The target is an Fe-S metabolism associated domain-containing protein from Pseudomonadota.

Target sequence: METFSIDYPRVVETFEFLQDWDARYHFITELGEKLENYPDEERIDLYLVPECMSTVYIRAIRGSGGFFTFRGDCDTSTVKGVVAILLAMFNGKTAQEIEEFDADAEFEKLGLFEHLSPSRHVGVYAMVQRVKRQVSAIELTQD

Starting nanobody, numbered sequentially: DVQLQASGGGSVQAGGSLRLSCVASQNIEDFIVMGWYRQVPGSQRERVALILSKSTVYAGSVEGRFTISRDNAKNSIYLQMNNLKPEDSAVYYCRALLDSSYWGQGTQVTVSS

All structures and outcomes here are a model's predictions, untested by experiment.

Trial 1. What happens when the binder's serine 53 changes to lysine and arginine 95 to tryptophan?

Result: Predicted affinity decreases sharply. In the starting binder, Ser53 in CDR2 hydrogen-bonds to target Glu30 through backbone and side chain, while Arg95 in CDR3 rests against target Phe17. The model cannot place the variant reliably, and neither change can be blamed alone.

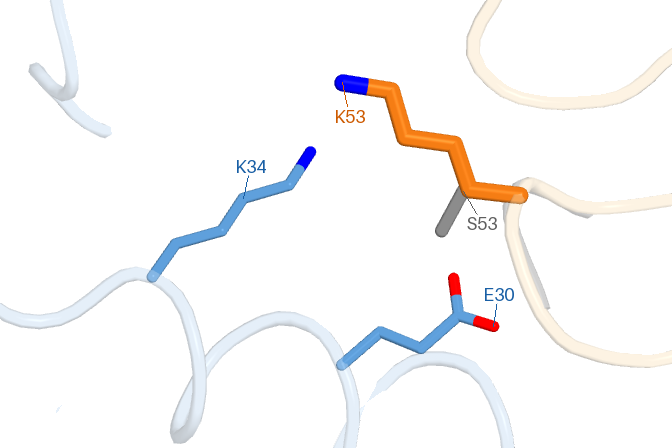
Serine 53 to lysine, laid onto the earlier pose by target Glu30 and Lys34, with the old side chain gray, the new orange and target residues blue. Each close-up shows one of several predicted models, with close polar atoms joined by dashes; the text counts only contacts that most of the models share.

Trial 2. How does the binder fare with serine 55 changed to lysine and leucine 97 to isoleucine?

Result: Computed binding goes down steeply. Ser55 in CDR2 lies against target His26 and hydrogen-bonds to Glu30, while Leu97 in CDR3 covers target Glu13, Thr14 and Phe17. Lysine may be too long despite its complementary charge, or isoleucine's branching may disturb the packing.

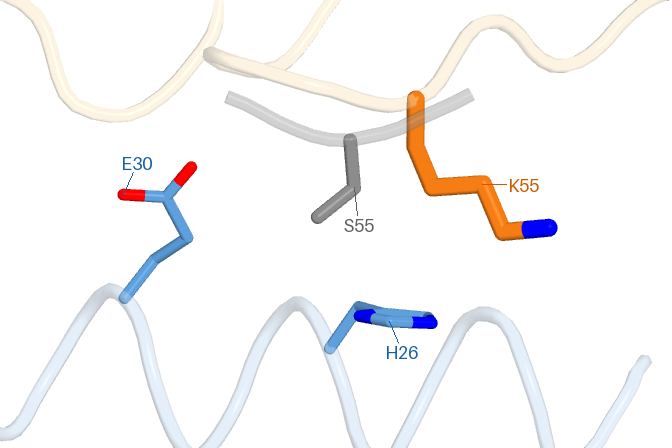
Serine 55 to lysine, with target His26 and Glu30.

Trial 3. What if the only change is serine 55 to threonine?

Result: By the model, the design is far less likely to bind. Threonine retains a hydroxyl that could bond to target Glu30, yet no dependable pose emerges. Its extra methyl group may crowd the space beside target His26.

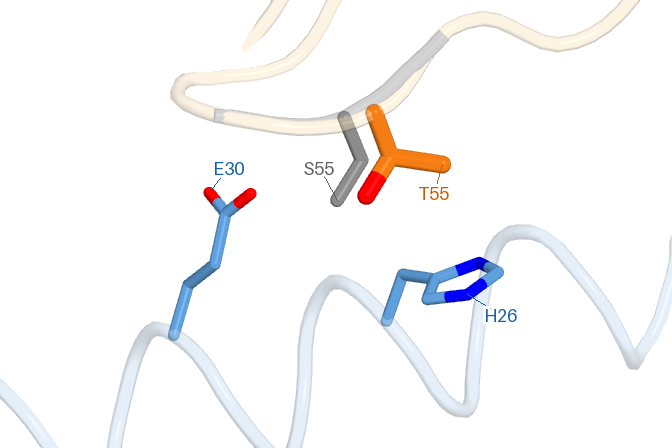
Serine 55 to threonine, with target His26 and Glu30.

Trial 4. What about serine 55 to glycine?

Result: Predicted affinity decreases greatly. Glycine removes the hydroxyl that bonds to target Glu30 and makes the backbone more flexible. Together with the threonine result, this suggests that the site needs both serine's hydroxyl and its small size.

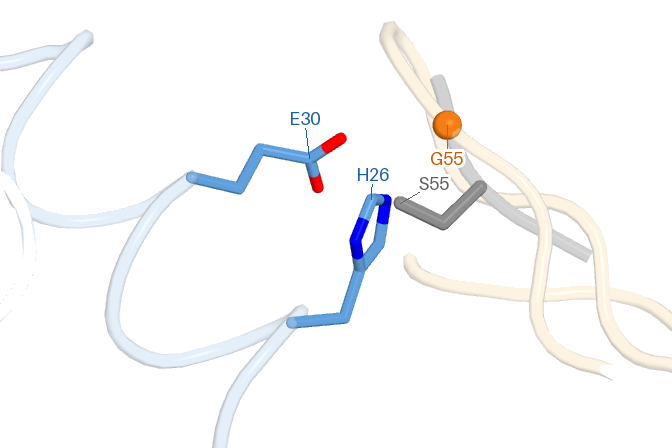
Serine 55 to glycine, with target His26 and Glu30.

Trial 5. In CDR1, what follows from changing isoleucine 32 to leucine and valine 33 to phenylalanine?

Result: Computed binding goes far down. Binder Ile32 touches target Arg10 and Phe27, and binder Val33 meets target Phe17. A ring at 33 may not fit, but the variant's placement is uncertain and leucine could also contribute.

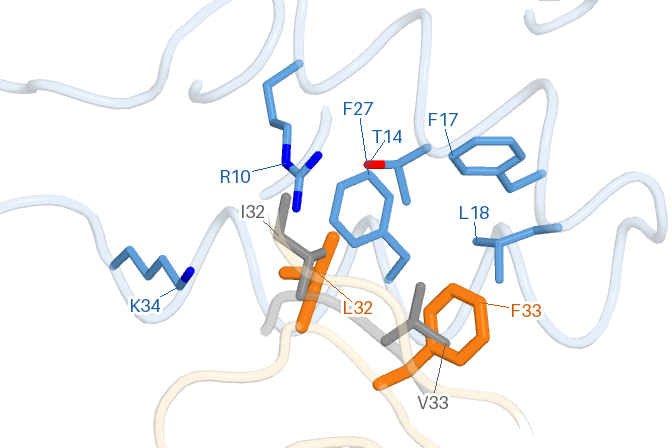
Isoleucine 32 to leucine and valine 33 to phenylalanine, with target Arg10, Phe17 and Phe27.

Trial 6. What is the effect of lysine 54 to glutamine with arginine 95 to asparagine?

Result: The model finds binding much less likely. Neutral glutamine cannot keep the salt bridge from CDR2's Lys54 to target Glu33, and asparagine offers target Phe17 a shorter side chain than arginine does. Either loss could matter.

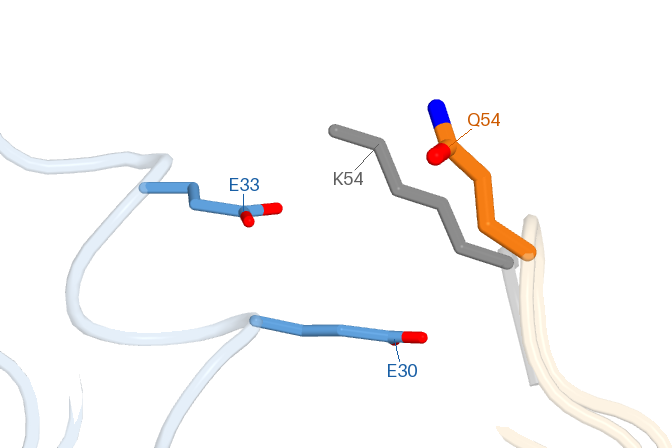
Lysine 54 to glutamine, laid onto the earlier pose by target Glu30 and Glu33.

Trial 7. What if serine 55 and arginine 95 both change to tyrosine?

Result: There is a large decrease in predicted affinity, with no reliable pose. Tyrosine's hydroxyl probably sits too far out to replace serine's bond to target Glu30. The effect of the other ring, at 95, cannot be separated.

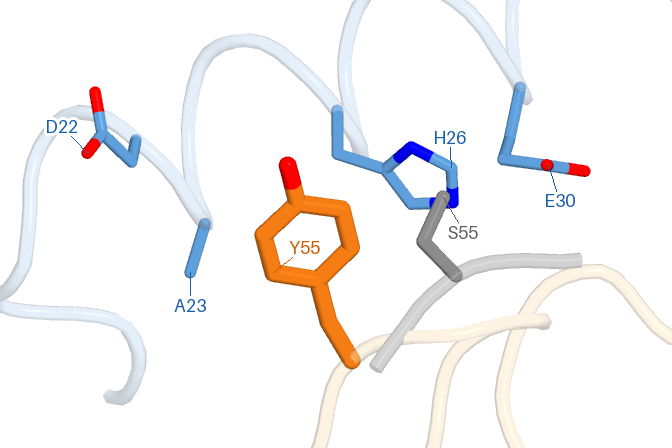
Serine 55 to tyrosine, with target Asp22, Ala23, His26 and Glu30.

Trial 8. How does the binder respond to leucine 52 to phenylalanine with arginine 95 to glutamine?

Result: Computed binding stays about level. Phe52 in CDR2 keeps leucine's contacts with target His26, Phe27 and Glu30, and Gln95 still meets target Phe17. The pose shifts, bringing binder Tyr37 and Trp103 onto Phe17 in place of Val33. Binder Ile32 leaves target Arg10, and binder Lys54 loses its backbone bond to target Glu30. Gains and losses may cancel, and the starting sequence remains the best design so far.

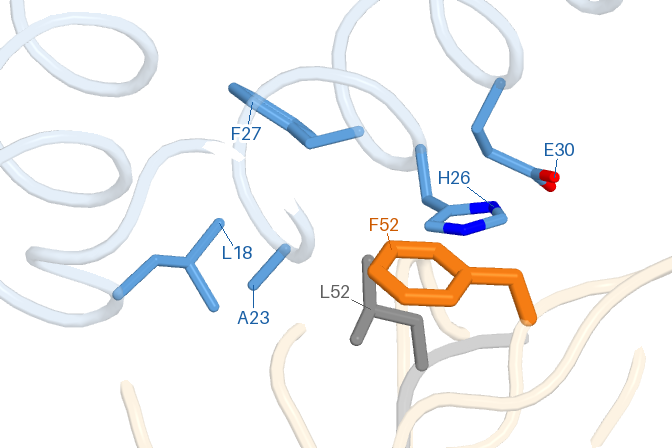
Leucine 52 to phenylalanine, with target His26, Phe27 and Glu30.

Trial 9. What does valine 33 to methionine do by itself?

Result: Predicted affinity decreases steeply. Methionine is hydrophobic like valine, but longer and more flexible. The spot against target Phe17 seems to call for a compact side chain.

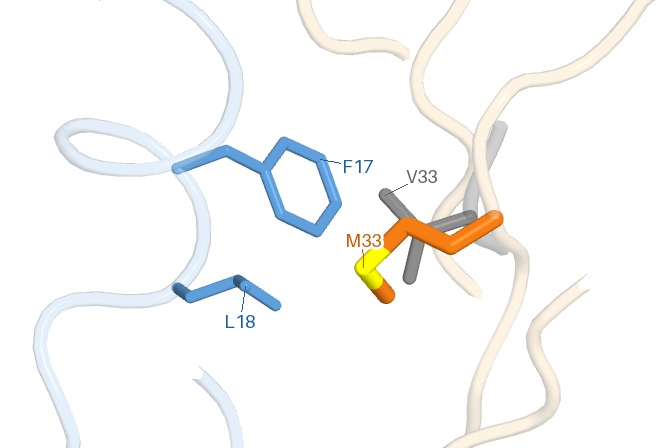
Valine 33 to methionine, with target Phe17 and Leu18.

Trial 10. What happens when isoleucine 32 and leucine 50 both change to phenylalanine?

Result: Computed binding goes down. Ile32 sits against target Arg10 and Phe27, whereas Leu50 in CDR2 only grazes target Phe17, Leu18 and Ala23. Rigid rings may fit these spaces poorly, though no trustworthy pose confirms this.

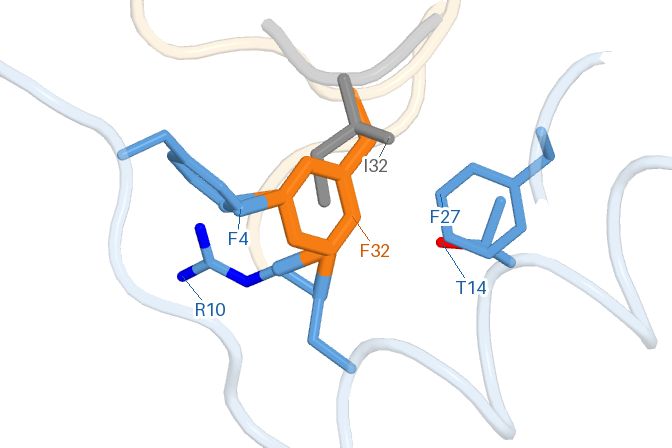
Isoleucine 32 to phenylalanine, with target Phe4, Arg10, Thr14 and Phe27.

Trial 11. What comes of pairing serine 55 to glycine with serine 101 to alanine?

Result: This variant is much less likely to bind, by the model. Ser101 in CDR3 merely brushes target Glu13 and Phe17. Glycine at 55, lacking the hydroxyl for target Glu30, causes a large drop alone, and alanine does not rescue it.

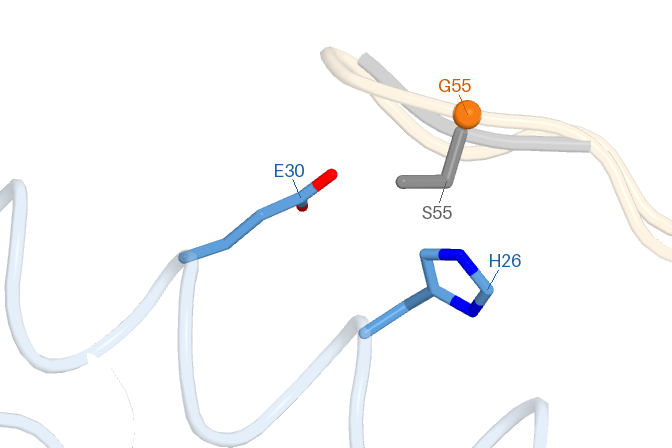
Serine 55 to glycine, laid onto the earlier pose by target His26 and Glu30.

Trial 12. What about valine 33 to tyrosine with arginine 95 to phenylalanine?

Result: Predicted affinity decreases by a wide margin. Both original binder residues touch target Phe17. Aromatic replacements could in principle stack with it, but here they may overfill the space.

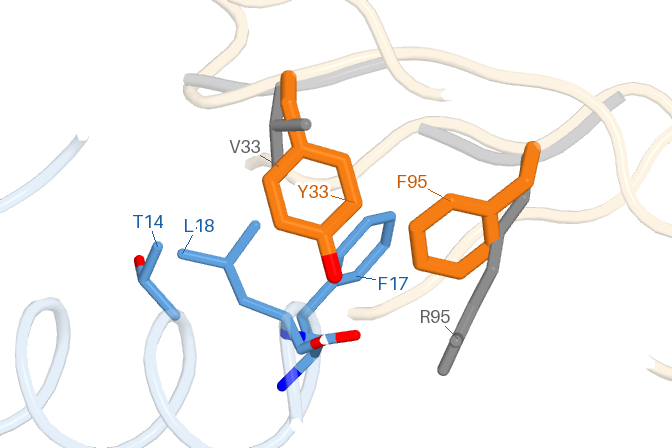
Valine 33 to tyrosine and arginine 95 to phenylalanine, laid onto the earlier pose by target Thr14, Phe17 and Leu18.

Trial 13. What if leucine 52 changes to tyrosine and aspartate 99 to glutamate?

Result: Computed binding goes down sharply. Leu52 nestles against target His26, Phe27 and Glu30, while Asp99 in CDR3 hardly reaches target Arg10 and Glu13. Since trial 8 accommodates phenylalanine at 52, burying tyrosine's hydroxyl may be the difficulty, although the accompanying changes differ.

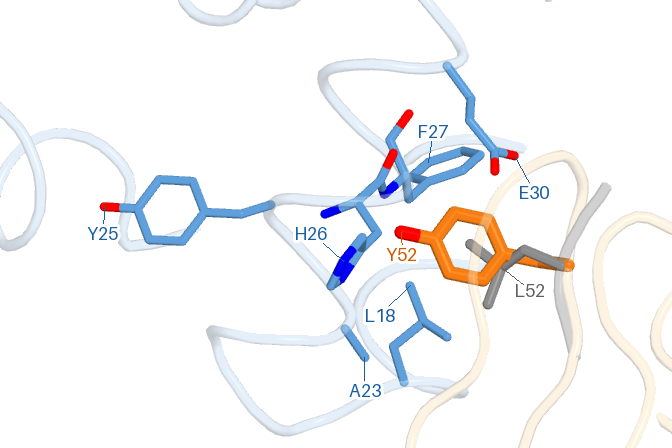
Leucine 52 to tyrosine, laid onto the earlier pose by target His26, Phe27 and Glu30.

Trial 14. What follows from valine 33 to proline with serine 53 to asparagine?

Result: Predicted affinity increases greatly, making this the best design so far. Pro33 keeps valine's contact with target Phe17, and Asn53 keeps the backbone bond to target Glu30 but loses serine's side-chain bond. Binder Phe31 gains contact with target Lys34. Meanwhile, binder Ile32, Lys54 and Val57 lose their links to target Arg10, Glu33 and Ala23, respectively.

These contacts do not readily explain the gain. Compact, rigid proline may steady CDR1, but neither change is tested alone. Both carry forward.

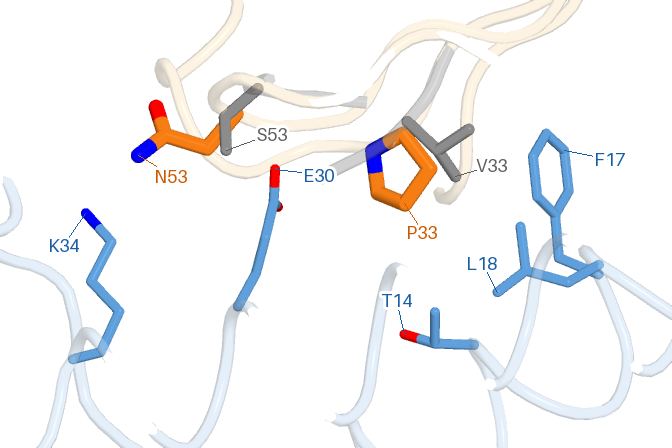
Valine 33 to proline and serine 53 to asparagine, with target Phe17, Glu30 and Lys34.

Trial 15. On this design, what does valine 57 to leucine do?

Result: Computed binding goes up, and the change is kept. Val57 in CDR2 touches target His26, whereas leucine also reaches target Asp22 and Ala23. Its extra length probably fills a gap along that helix.

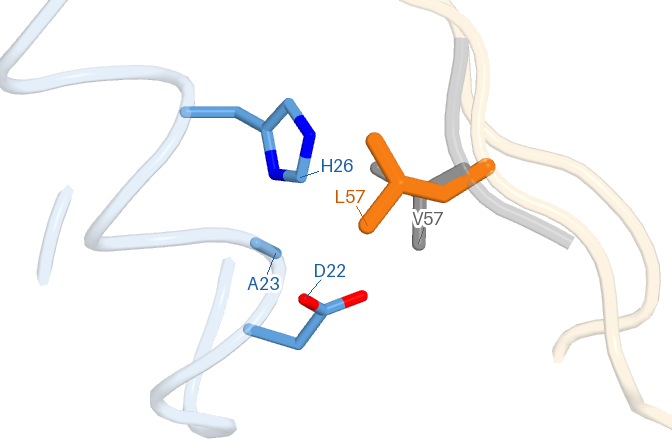
Valine 57 to leucine, with target Asp22, Ala23 and His26.

Trial 16. What about leucine 57 to tryptophan?

Result: By the model, binding is far less likely than for the best design so far. The variant has no dependable pose, perhaps because the bulky indole cannot fit where leucine meets target Asp22, Ala23 and His26. Leu57 stays.

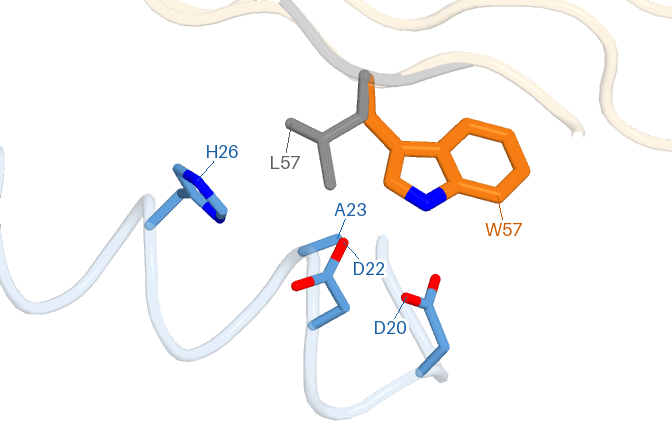
Leucine 57 to tryptophan, laid onto the earlier pose by target Asp22, Ala23 and His26.

Trial 17. In CDR3, what happens when arginine 95 changes to lysine and serine 100 to arginine?

Result: Predicted affinity increases over the best design so far, and both changes are kept. Lys95 lies against target Phe17 as arginine does, and position 100 makes no lasting target contact before or after. The backbones of binder Leu97 and Leu98 gain hydrogen bonds to target Arg10. The loop may settle more favorably, through either change or both.

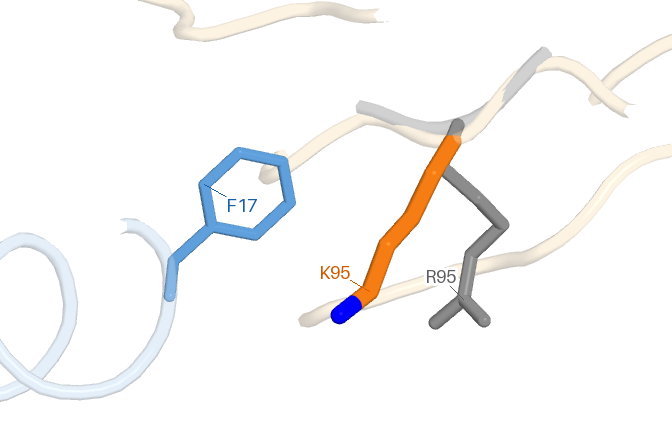
Arginine 95 to lysine, with target Phe17.

The best design overall carries Pro33, Asn53, Leu57, Lys95 and Arg100, and its predicted affinity is far above that of the start.

Final sequence: DVQLQASGGGSVQAGGSLRLSCVASQNIEDFIPMGWYRQVPGSQRERVALILNKSTLYAGSVEGRFTISRDNAKNSIYLQMNNLKPEDSAVYYCKALLDRSYWGQGTQVTVSS

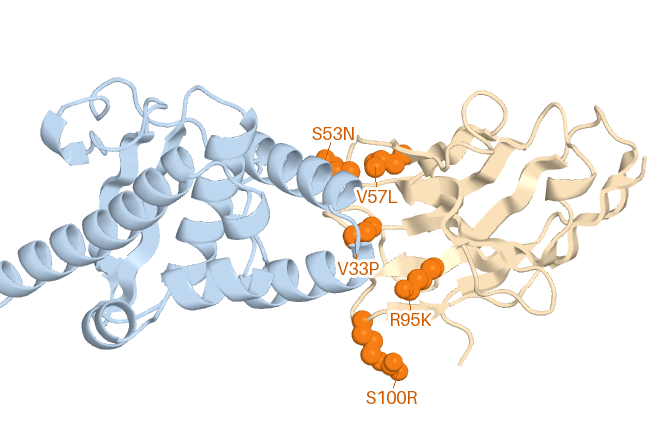
The final complex, with the target pale blue, the binder pale orange and side chains that differ from the start as orange spheres.

For this target, the predictions favor a CDR2 that hydrogen-bonds to target Glu30 through the backbone of positions 53 to 55 and the small hydroxyl side chain of Ser55. Medium-sized hydrophobic residues suit the same helix, with binder Leu52 against target His26 and Phe27, and binder Leu57 against target Asp22, Ala23 and His26.

Around target Phe17, the favored design has compact Pro33, slender Lys95 and hydrophobic Leu97, with the CDR3 backbone bonding to target Arg10. Binder Phe31 lies among target Phe4, Phe27, Leu31 and Lys34, and framework Arg47 forms a salt bridge with target Asp20, though no trial varies either binder residue.

The predictions argue against replacing binder Ser55, placing long or aromatic side chains at 33, or enlarging 57 to tryptophan. Aromatic residues at 95 also look unfavorable, although they appear only alongside other changes.